# Designing a nanobody against a YbaK domain protein

The target is a YbaK/aminoacyl-tRNA synthetase-associated domain-containing protein from unclassified Candidatus Micrarchaeota, possibly just one domain of it: MGEEQFNEIKRVLDSLSVAYEVIEHEAVRTSEEAAAVRGTRLSQGVKAMVIRIKAGGKKVFLVAALPADRRVDLAKLAERLKGELKLARPEEILEVTGCEVGGVPPLGHGLPILFDSSIFAEPEVEFNAGLKTRSIKVSSEGLRKAFESIGAAEFDLASSS

The starting binder is a 126-residue nanobody: QVQLQESGGGLVQAGGSLRLSCAASERTFSRYGMGWFRQGPGKEREFAAAIFWNGRITYYADSVKGRFTISRDNDKNTVYLQMNSLKPDDTAVYYCAALSQLNIVLFFDPDAYNYWGQGTQVTVSS

Predicted starting complex, target first:
């Protein structure tokens, strides 16, 4: 649970020769706890929100990646995407990502990814890496390379305030 | 630029099975979801099946659900369509197509797909 996704993140970063640090820590439940444990600003965190979309009578799941101090704007997503949007339930998150709530990474899960470019305002970022007890720290340039290599799409996700 | 090549089409009796393959260019396969569409005589191109990047999420048109199985092998950059219990109404040219992540909610819509193969003919005799 989560280990396969952690290994996939490393495989992607290694294939791109992107340097990263793996941080092991006690389990965290909130972005604020994660920032405190890592000794970083909340804005350096990248959170992964699993979005469920009902379109064409089917459920579609994607990951919205954005800075931990910002909120995802579901109205912007709804305007761009056809369908009814909700945050995925914990059981759905585990089923489609292989990770528990609080451990979902911004990549490595194999779902479609939309990311907000405000992530890259910080020169160095960090995120939960498949497990609640494990984080990756990486340059924002390195994370952008990883997103691009797997076809992730840039999208204005964050609330204006 | 993605290049897609279908294979495995042919003539088969009703009730039979056929497996289609679609080879994709190596460097682009992991960037896309994959779909199969079909166009019967005198008909519009219609959705048959789609598979997401990790191969764990699949979608089927109601007309093929339970009979067709889509799968992908990321090591071989190939997507497959296993077609069982074939009917004369399944006769069509079958097309493989690639879908970017931005267009994910439009996986039923042929206009949302970025790249297409040339197609392979499947003919089901009664």
């Amino acid at each position: 649970m989560g280990e396969e996704q952690f290994n996939e993140i490393k495989r992607v970063l290694d294939s791109l020769s992107v340097a990263y640090e793996v941080i092991e820590h006690e389990a965290v439940r909130t972005s604020e706890e994660a920032a405190a444990v890592r000794g970083t600003r909340l804005s350096q965190g990248v959170k992964a929100m699993v979005i469920r979309i009902k379109a064409g009578g089917k459920k579609v799941f994607l990951v919205a990646a954005l800075p931990a101090d910002r909120r995802v704007d579901l109205a912007k997503l709804a305007e761009r995407l056809k369908g009814e949007l909700k945050l995925a339930r914990p059981e759905e998150i585990l089923e489609v990502t292989g990770c528990e709530v609080g451990g979902v990474p911004p990549l490595g899960h194999g779902l479609p990814i939309l990311f907000d470019s405000s992530i890259f305002a910080e020169p160095e970022v960090e995120f939960n890496a498949g497990l609640k007890t494990r984080s990756i720290k990486v340059s924002s340039e390195g994370l952008r390379k990883a997103f691009e290599s797997i076809g992730a799409a840039e999208f204005d996700l964050a609330s204006s305030s | 630029q993605v290049q897609l090549q279908e294979s495995g089409g042919g003539l088969v009796q009703a009730g039979g099975s056929l497996r289609l393959s679609c080879a994709a260019s190596e460097r682009t396969f992991s960037r896309y979801g994959m779909g199969w569409f079909r166009q019967g005589p005198g008909k519009e191109r219609e959705f048959a099946a789609a598979i997401f990047w990790n191969g764990r999420i699949t979608y089927y048109a109601d007309s093929v659900k339970g009979r067709f199985t889509i799968s992908r092998d990321n090591d071989k950059n190939t997507v497959y369509l296993q077609m069982n219990s074939l009917k004369p109404d399944d006769t069509a040219v079958y097309y493989c197509a690639a879908l970017s992540q931005l267009n994910i909610v439009l996986f039923f819509d042929p206009d949302a797909y970025n790249y297409w193969g040339q197609g392979t003919q499947v003919t089901v005799s009664s």

The site on the target combines hydrophobic side chains, including Ile53, Val60, Leu81 and Pro112, with the charged Lys58 and Arg80 and accessible backbone around Ile150 and Gly151. All structures here are models, and every outcome is a prediction drawn from them, with nothing measured.

Each mutant is compared with the template, the best design so far. Numbering is sequential along each chain and follows no antibody scheme.

1. What happens on changing tryptophan 53 to arginine in the binder's CDR2 loop, where the ring rests on target Pro112? Predicted binding is about the same, so the template stays. Arg53 only grazes target Ile150, while the backbone of binder Tyr60 gains a hydrogen bond to target Lys58. The large ring appears dispensable.

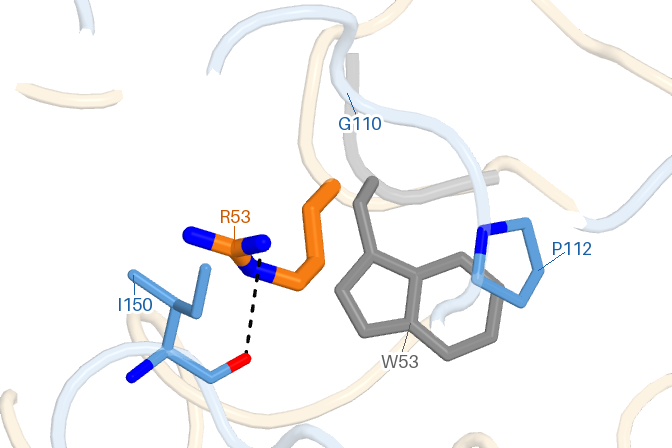
Tryptophan 53 (gray) to arginine (orange), with target Gly110, Pro112 and Ile150 in blue. The close-ups each come from a single predicted structure, whose polar contacts are dashed; the description keeps to bonds found in a majority of the models.

2. How does asparagine 103 to arginine fare, at a CDR3 position that brushes target Arg80? The mutant is predicted to bind more weakly. Its placement on the target is uncertain, but a positive charge beside Arg80 could plausibly cause repulsion.

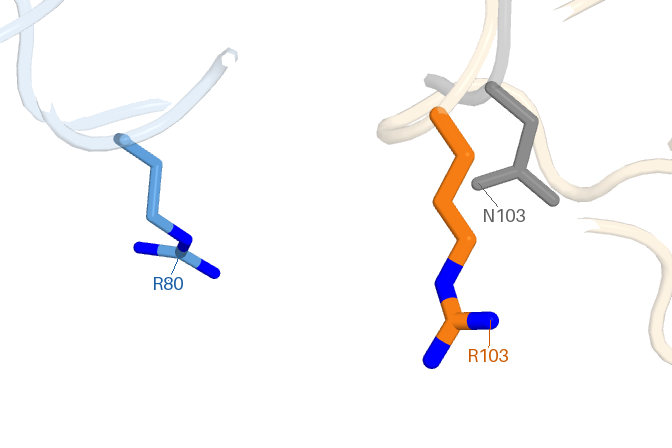
Asparagine 103 to arginine, with target Arg80.

3. Next door, binder Leu102 lies against target Arg80 and Ala153, so what does leucine 102 to tyrosine do? The replacement is expected to hurt. No reliable complex emerges; perhaps a rigid ring fits poorly where the smaller, branched leucine sits.

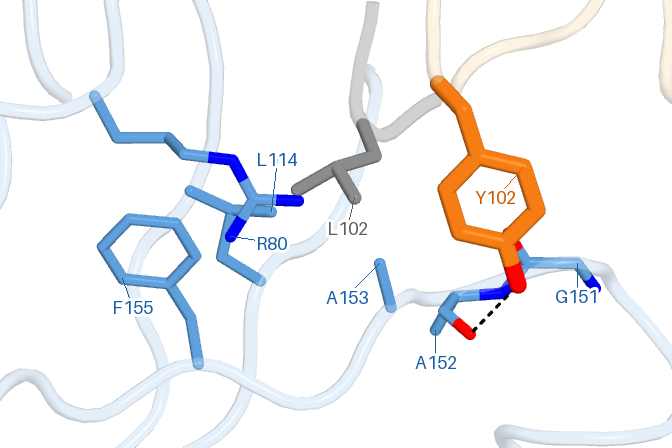
Leucine 102 to tyrosine, with target Arg80, Leu114, Ala153 and Phe155.

4. Does aspartate 109 to glutamate matter, at a CDR3 position with no consistent target contact? It is predicted to be tolerated, with no gain, and is not kept. Glu109 also finds no lasting partner, as might be expected when the same charge is extended by one carbon away from the interface.

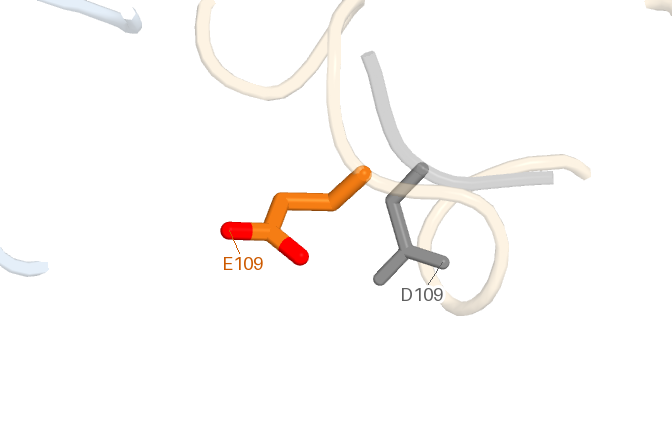
Aspartate 109 to glutamate, with no target residue near enough to draw.

5. What follows from phenylalanine 107 to serine, where the CDR3 ring leans on target Lys58 and Val60? This is predicted to be damaging. The binder's position becomes unclear, probably because a small polar group cannot cover the valine and the lysine's hydrocarbon stem.

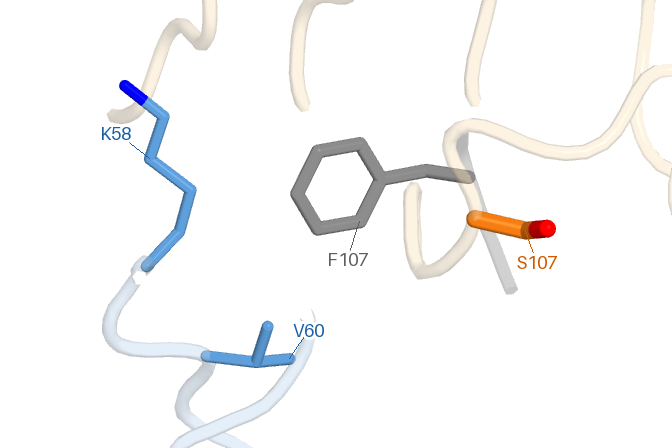
Phenylalanine 107 to serine, laid onto the template's pose, with target Lys58 and Val60.

6. How about leucine 102 to tryptophan, at the CDR3 contact with target Arg80 and Ala153? Weaker binding is predicted, and the model offers no dependable contacts. Together with the tyrosine result, this suggests limited room for aromatic bulk.

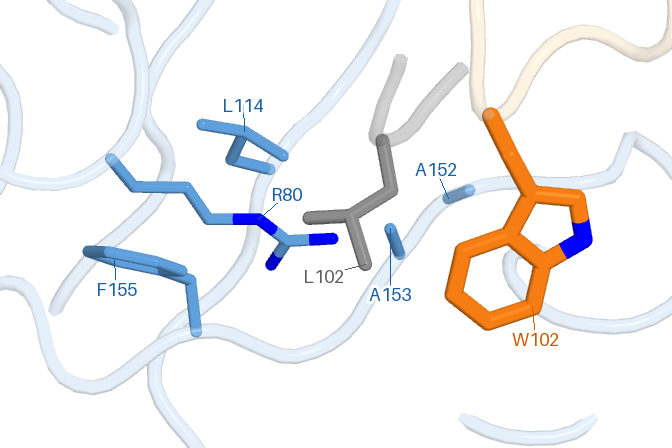
Leucine 102 to tryptophan, with target Arg80, Leu114, Ala153 and Phe155.

7. What is the effect of tyrosine 59 to glycine in CDR2? The tyrosine sits against target Lys58 and Val60 and hydrogen-bonds to the backbone of target Lys59. Removing it is expected to hurt. The complex is poorly defined, likely because glycine offers no side chain for packing and loosens the binder's backbone.

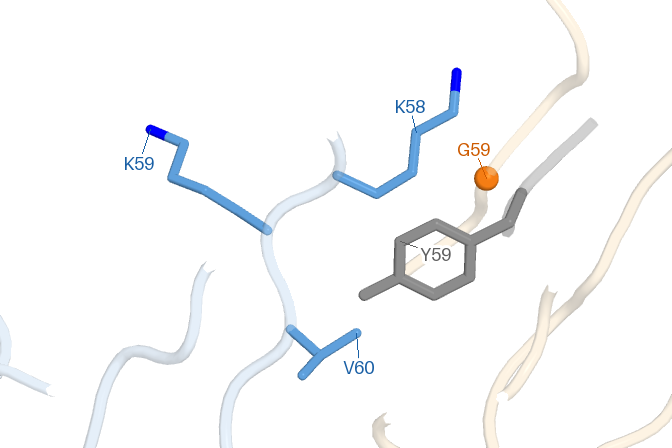
Tyrosine 59 to glycine, with target Lys58, Lys59 and Val60.

8. What does glutamine 101 to asparagine do in CDR3? The glutamine hydrogen-bonds to the target backbone at Ile113, Ile150 and Gly151, and rests against that glycine. The mutant is predicted to bind more weakly. Its contacts cannot be assigned with confidence, but the same amide on a shorter stem may fall short of these partners.

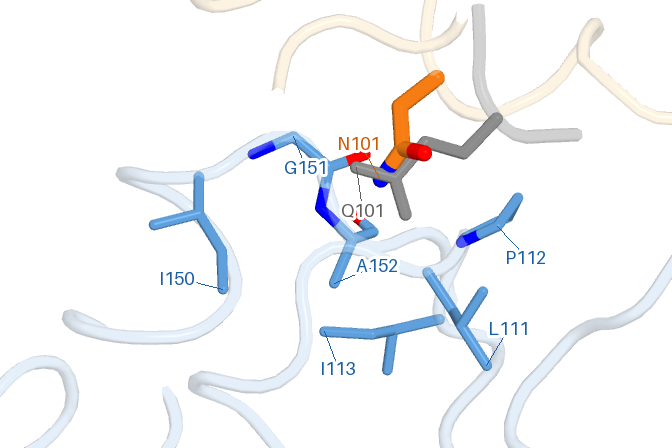
Glutamine 101 to asparagine, with target Pro112, Ile113, Ile150 and Gly151.

9. Val105 of CDR3 nestles among target Ile53, Val60 and Leu81, so how does valine 105 to arginine turn out? It is predicted to be damaging, and no convincing bound arrangement appears. The likely cost is forcing a long, charged side chain into a hydrophobic patch.

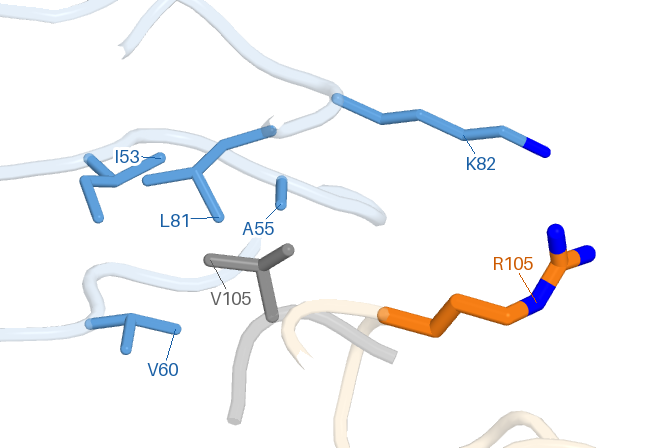
Valine 105 to arginine, laid onto the template's pose, with target Ile53, Val60 and Leu81.

10. What about phenylalanine 107 to proline, at the binder's contact with target Lys58 and Val60? The replacement is expected to hurt, and it leaves the binding mode unresolved. Proline may distort CDR3, though the simplest explanation shared with serine is the loss of the broad aromatic face.

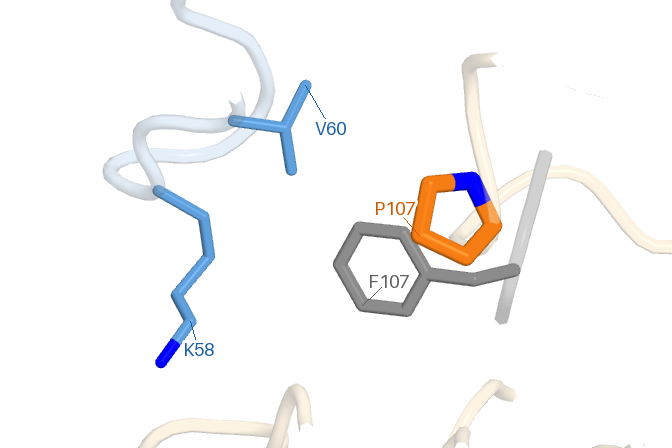
Phenylalanine 107 to proline, with target Lys58 and Val60.

11. In CDR1, what comes of arginine 31 to leucine, where the arginine lies against target Gly151? The mutant is predicted to bind more weakly. There is no trustworthy geometry to inspect, but leucine may lack the reach and polarity that suit this stretch of target backbone.

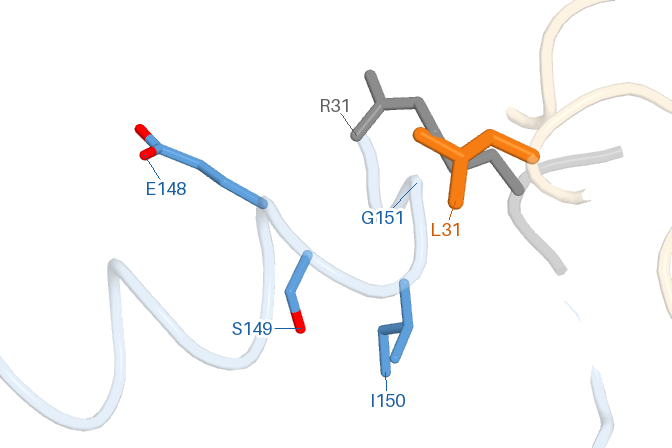
Arginine 31 to leucine, with target Glu148, Ser149, Ile150 and Gly151.

12. How does tryptophan 53 to isoleucine play out, at the CDR2 contact with target Pro112? It is predicted to be advantageous, and this mutant becomes the template. The binder's new Ile53 only skims target Gly110 and Ile150, so the contacts do not explain the gain.

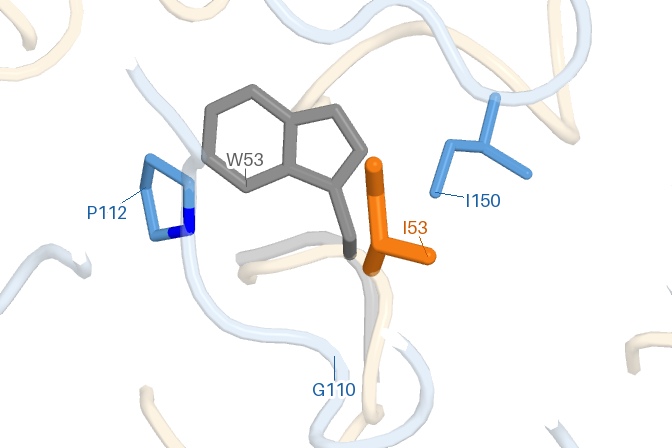
Tryptophan 53 to isoleucine, with target Gly110, Pro112 and Ile150.

13. What happens with isoleucine 57 to asparagine, at a CDR2 position in light contact with target Val96 and Leu111? The mutant is predicted to bind much more tightly and takes over as the template. Asn57 keeps only a faint contact with Leu111, and binder Tyr59 loses its packing against target Lys59. Neither accounts for so large a gain, though a polar residue may better suit a position that the target scarcely covers.

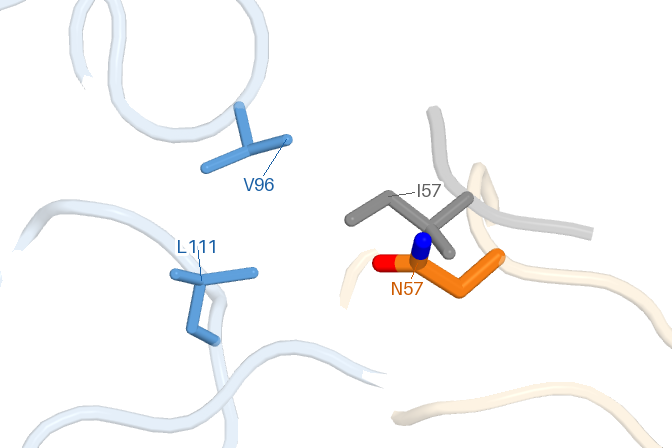
Isoleucine 57 to asparagine, with target Val96 and Leu111.

14. What does phenylalanine 52 to tyrosine do, adding a hydroxyl to a CDR2 ring that now rests on target Val60 and Pro112? It is expected to hurt badly and is dropped. Tyr52 hydrogen-bonds to the backbone of target Phe61 and lies against target Leu111 and Pro112, while binder Asn54 gains a backbone-to-backbone hydrogen bond with target Gly110. The packing against Val60 is gone, however, and that loss may outweigh the new bonds.

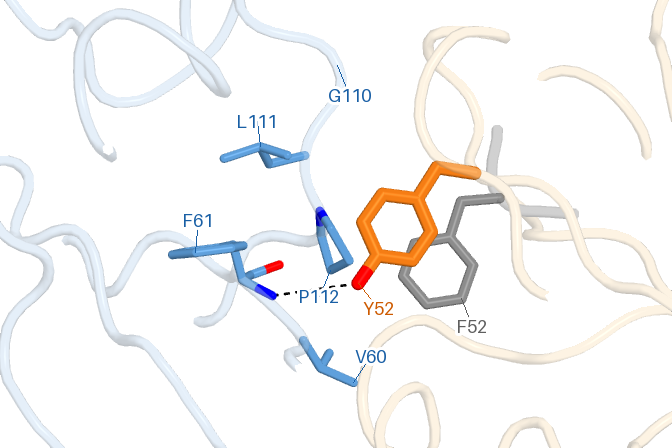
Phenylalanine 52 to tyrosine, with target Val60, Phe61, Gly110, Leu111 and Pro112.

15. With binder Ile53 just grazing target Ile150, how does isoleucine 53 to arginine fare? It is expected to help, and the mutant becomes the template. Arg53 presses against Ile150 and hydrogen-bonds to its backbone, which probably explains the gain. Arginine showed no such bond or benefit in the first mutant, so its value may depend on binder Asn57, the only difference between the two.

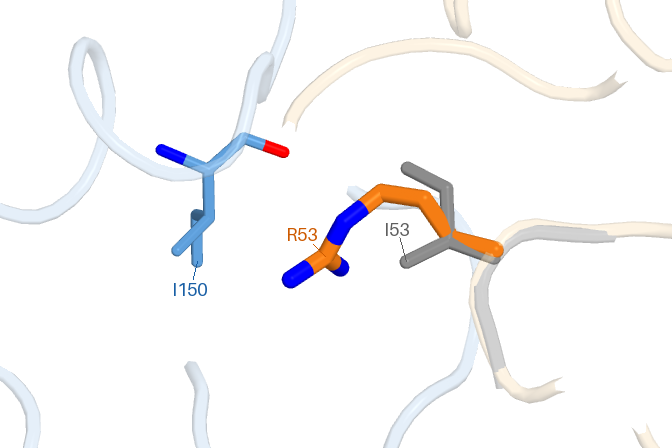
Isoleucine 53 to arginine, with target Ile150.

16. With Arg53 now beside it and its ring still on target Val60 and Pro112, what comes of phenylalanine 52 to tyrosine? This mutant is predicted to bind more weakly. Tyr52 keeps only Pro112, and binder Asn54 loses its hydrogen bond to the backbone of target Gly110. Both tyrosine mutants give up Val60, suggesting that the hydroxyl shifts the ring off a useful hydrophobic contact.

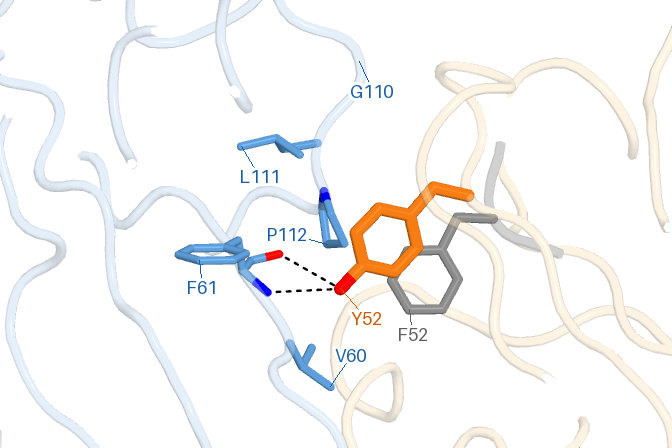
Phenylalanine 52 to tyrosine, with target Val60, Phe61, Gly110, Leu111 and Pro112.

17. What is the result of arginine 31 to histidine? In this template, the CDR1 arginine hydrogen-bonds to the backbone of target Glu148 and runs along target Ser149, Ile150 and Gly151. The replacement is predicted to be very damaging, and the binder cannot be placed reliably. Like leucine, histidine is shorter and mostly uncharged, so it probably cannot reproduce those contacts.

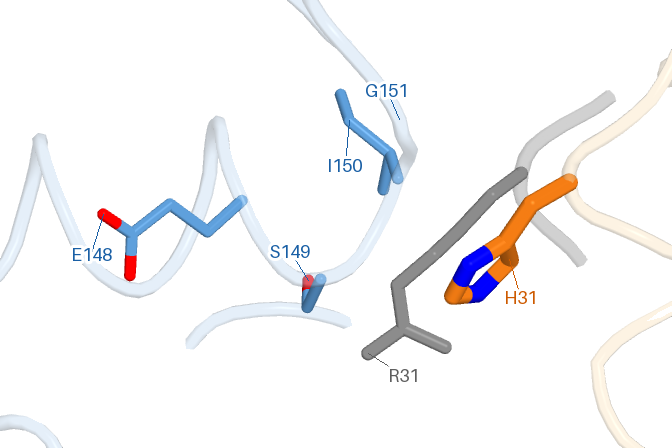
Arginine 31 to histidine, with target Glu148, Ser149, Ile150 and Gly151.

The best design is mutant 15, which carries tryptophan 53 to arginine, reached by way of isoleucine, and isoleucine 57 to asparagine. It is predicted to bind much more tightly than the starting nanobody, and its interface is modelled with confidence.

Its sequence is: QVQLQESGGGLVQAGGSLRLSCAASERTFSRYGMGWFRQGPGKEREFAAAIFRNGRNTYYADSVKGRFTISRDNDKNTVYLQMNSLKPDDTAVYYCAALSQLNIVLFFDPDAYNYWGQGTQVTVSS

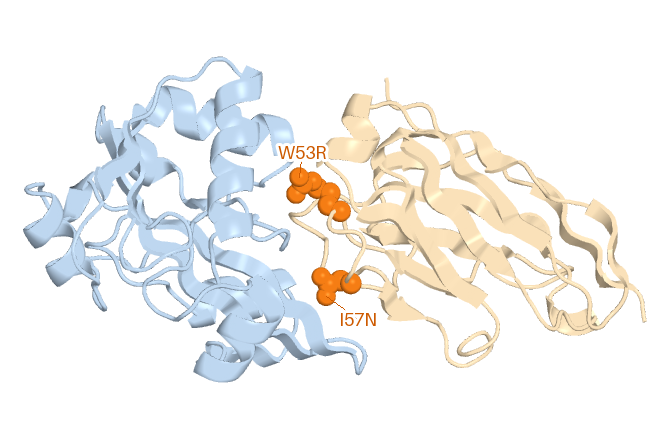
The final complex, with the target in pale blue, the binder in pale orange and the side chains that differ from the start as orange spheres.

The predictions favor a binder that covers this target's hydrophobic surface with side chains of the right size. That means a small nonpolar Val105 among target Ile53, Val60 and Leu81, aromatic Phe107 and Tyr59 near target Lys58, Phe52 across target Val60 and Pro112, and an aliphatic Leu102 against target Arg80.

They also favor long polar side chains that reach the target's backbone: binder Gln101 to Ile113, Ile150 and Gly151, binder Arg31 to Glu148, and binder Arg53 to Ile150. At the binder's rim, asparagine is preferred to isoleucine at 57, and arginine at 53 shows its advantage only alongside it.

On this evidence, the things to avoid in the binder are arginine at 103 or 105, large aromatics at 102, shorter side chains at 31 or 101, and loss of the aromatic rings at 59 or 107. Tyrosine at 52 is disfavored too, even when it adds a hydrogen bond.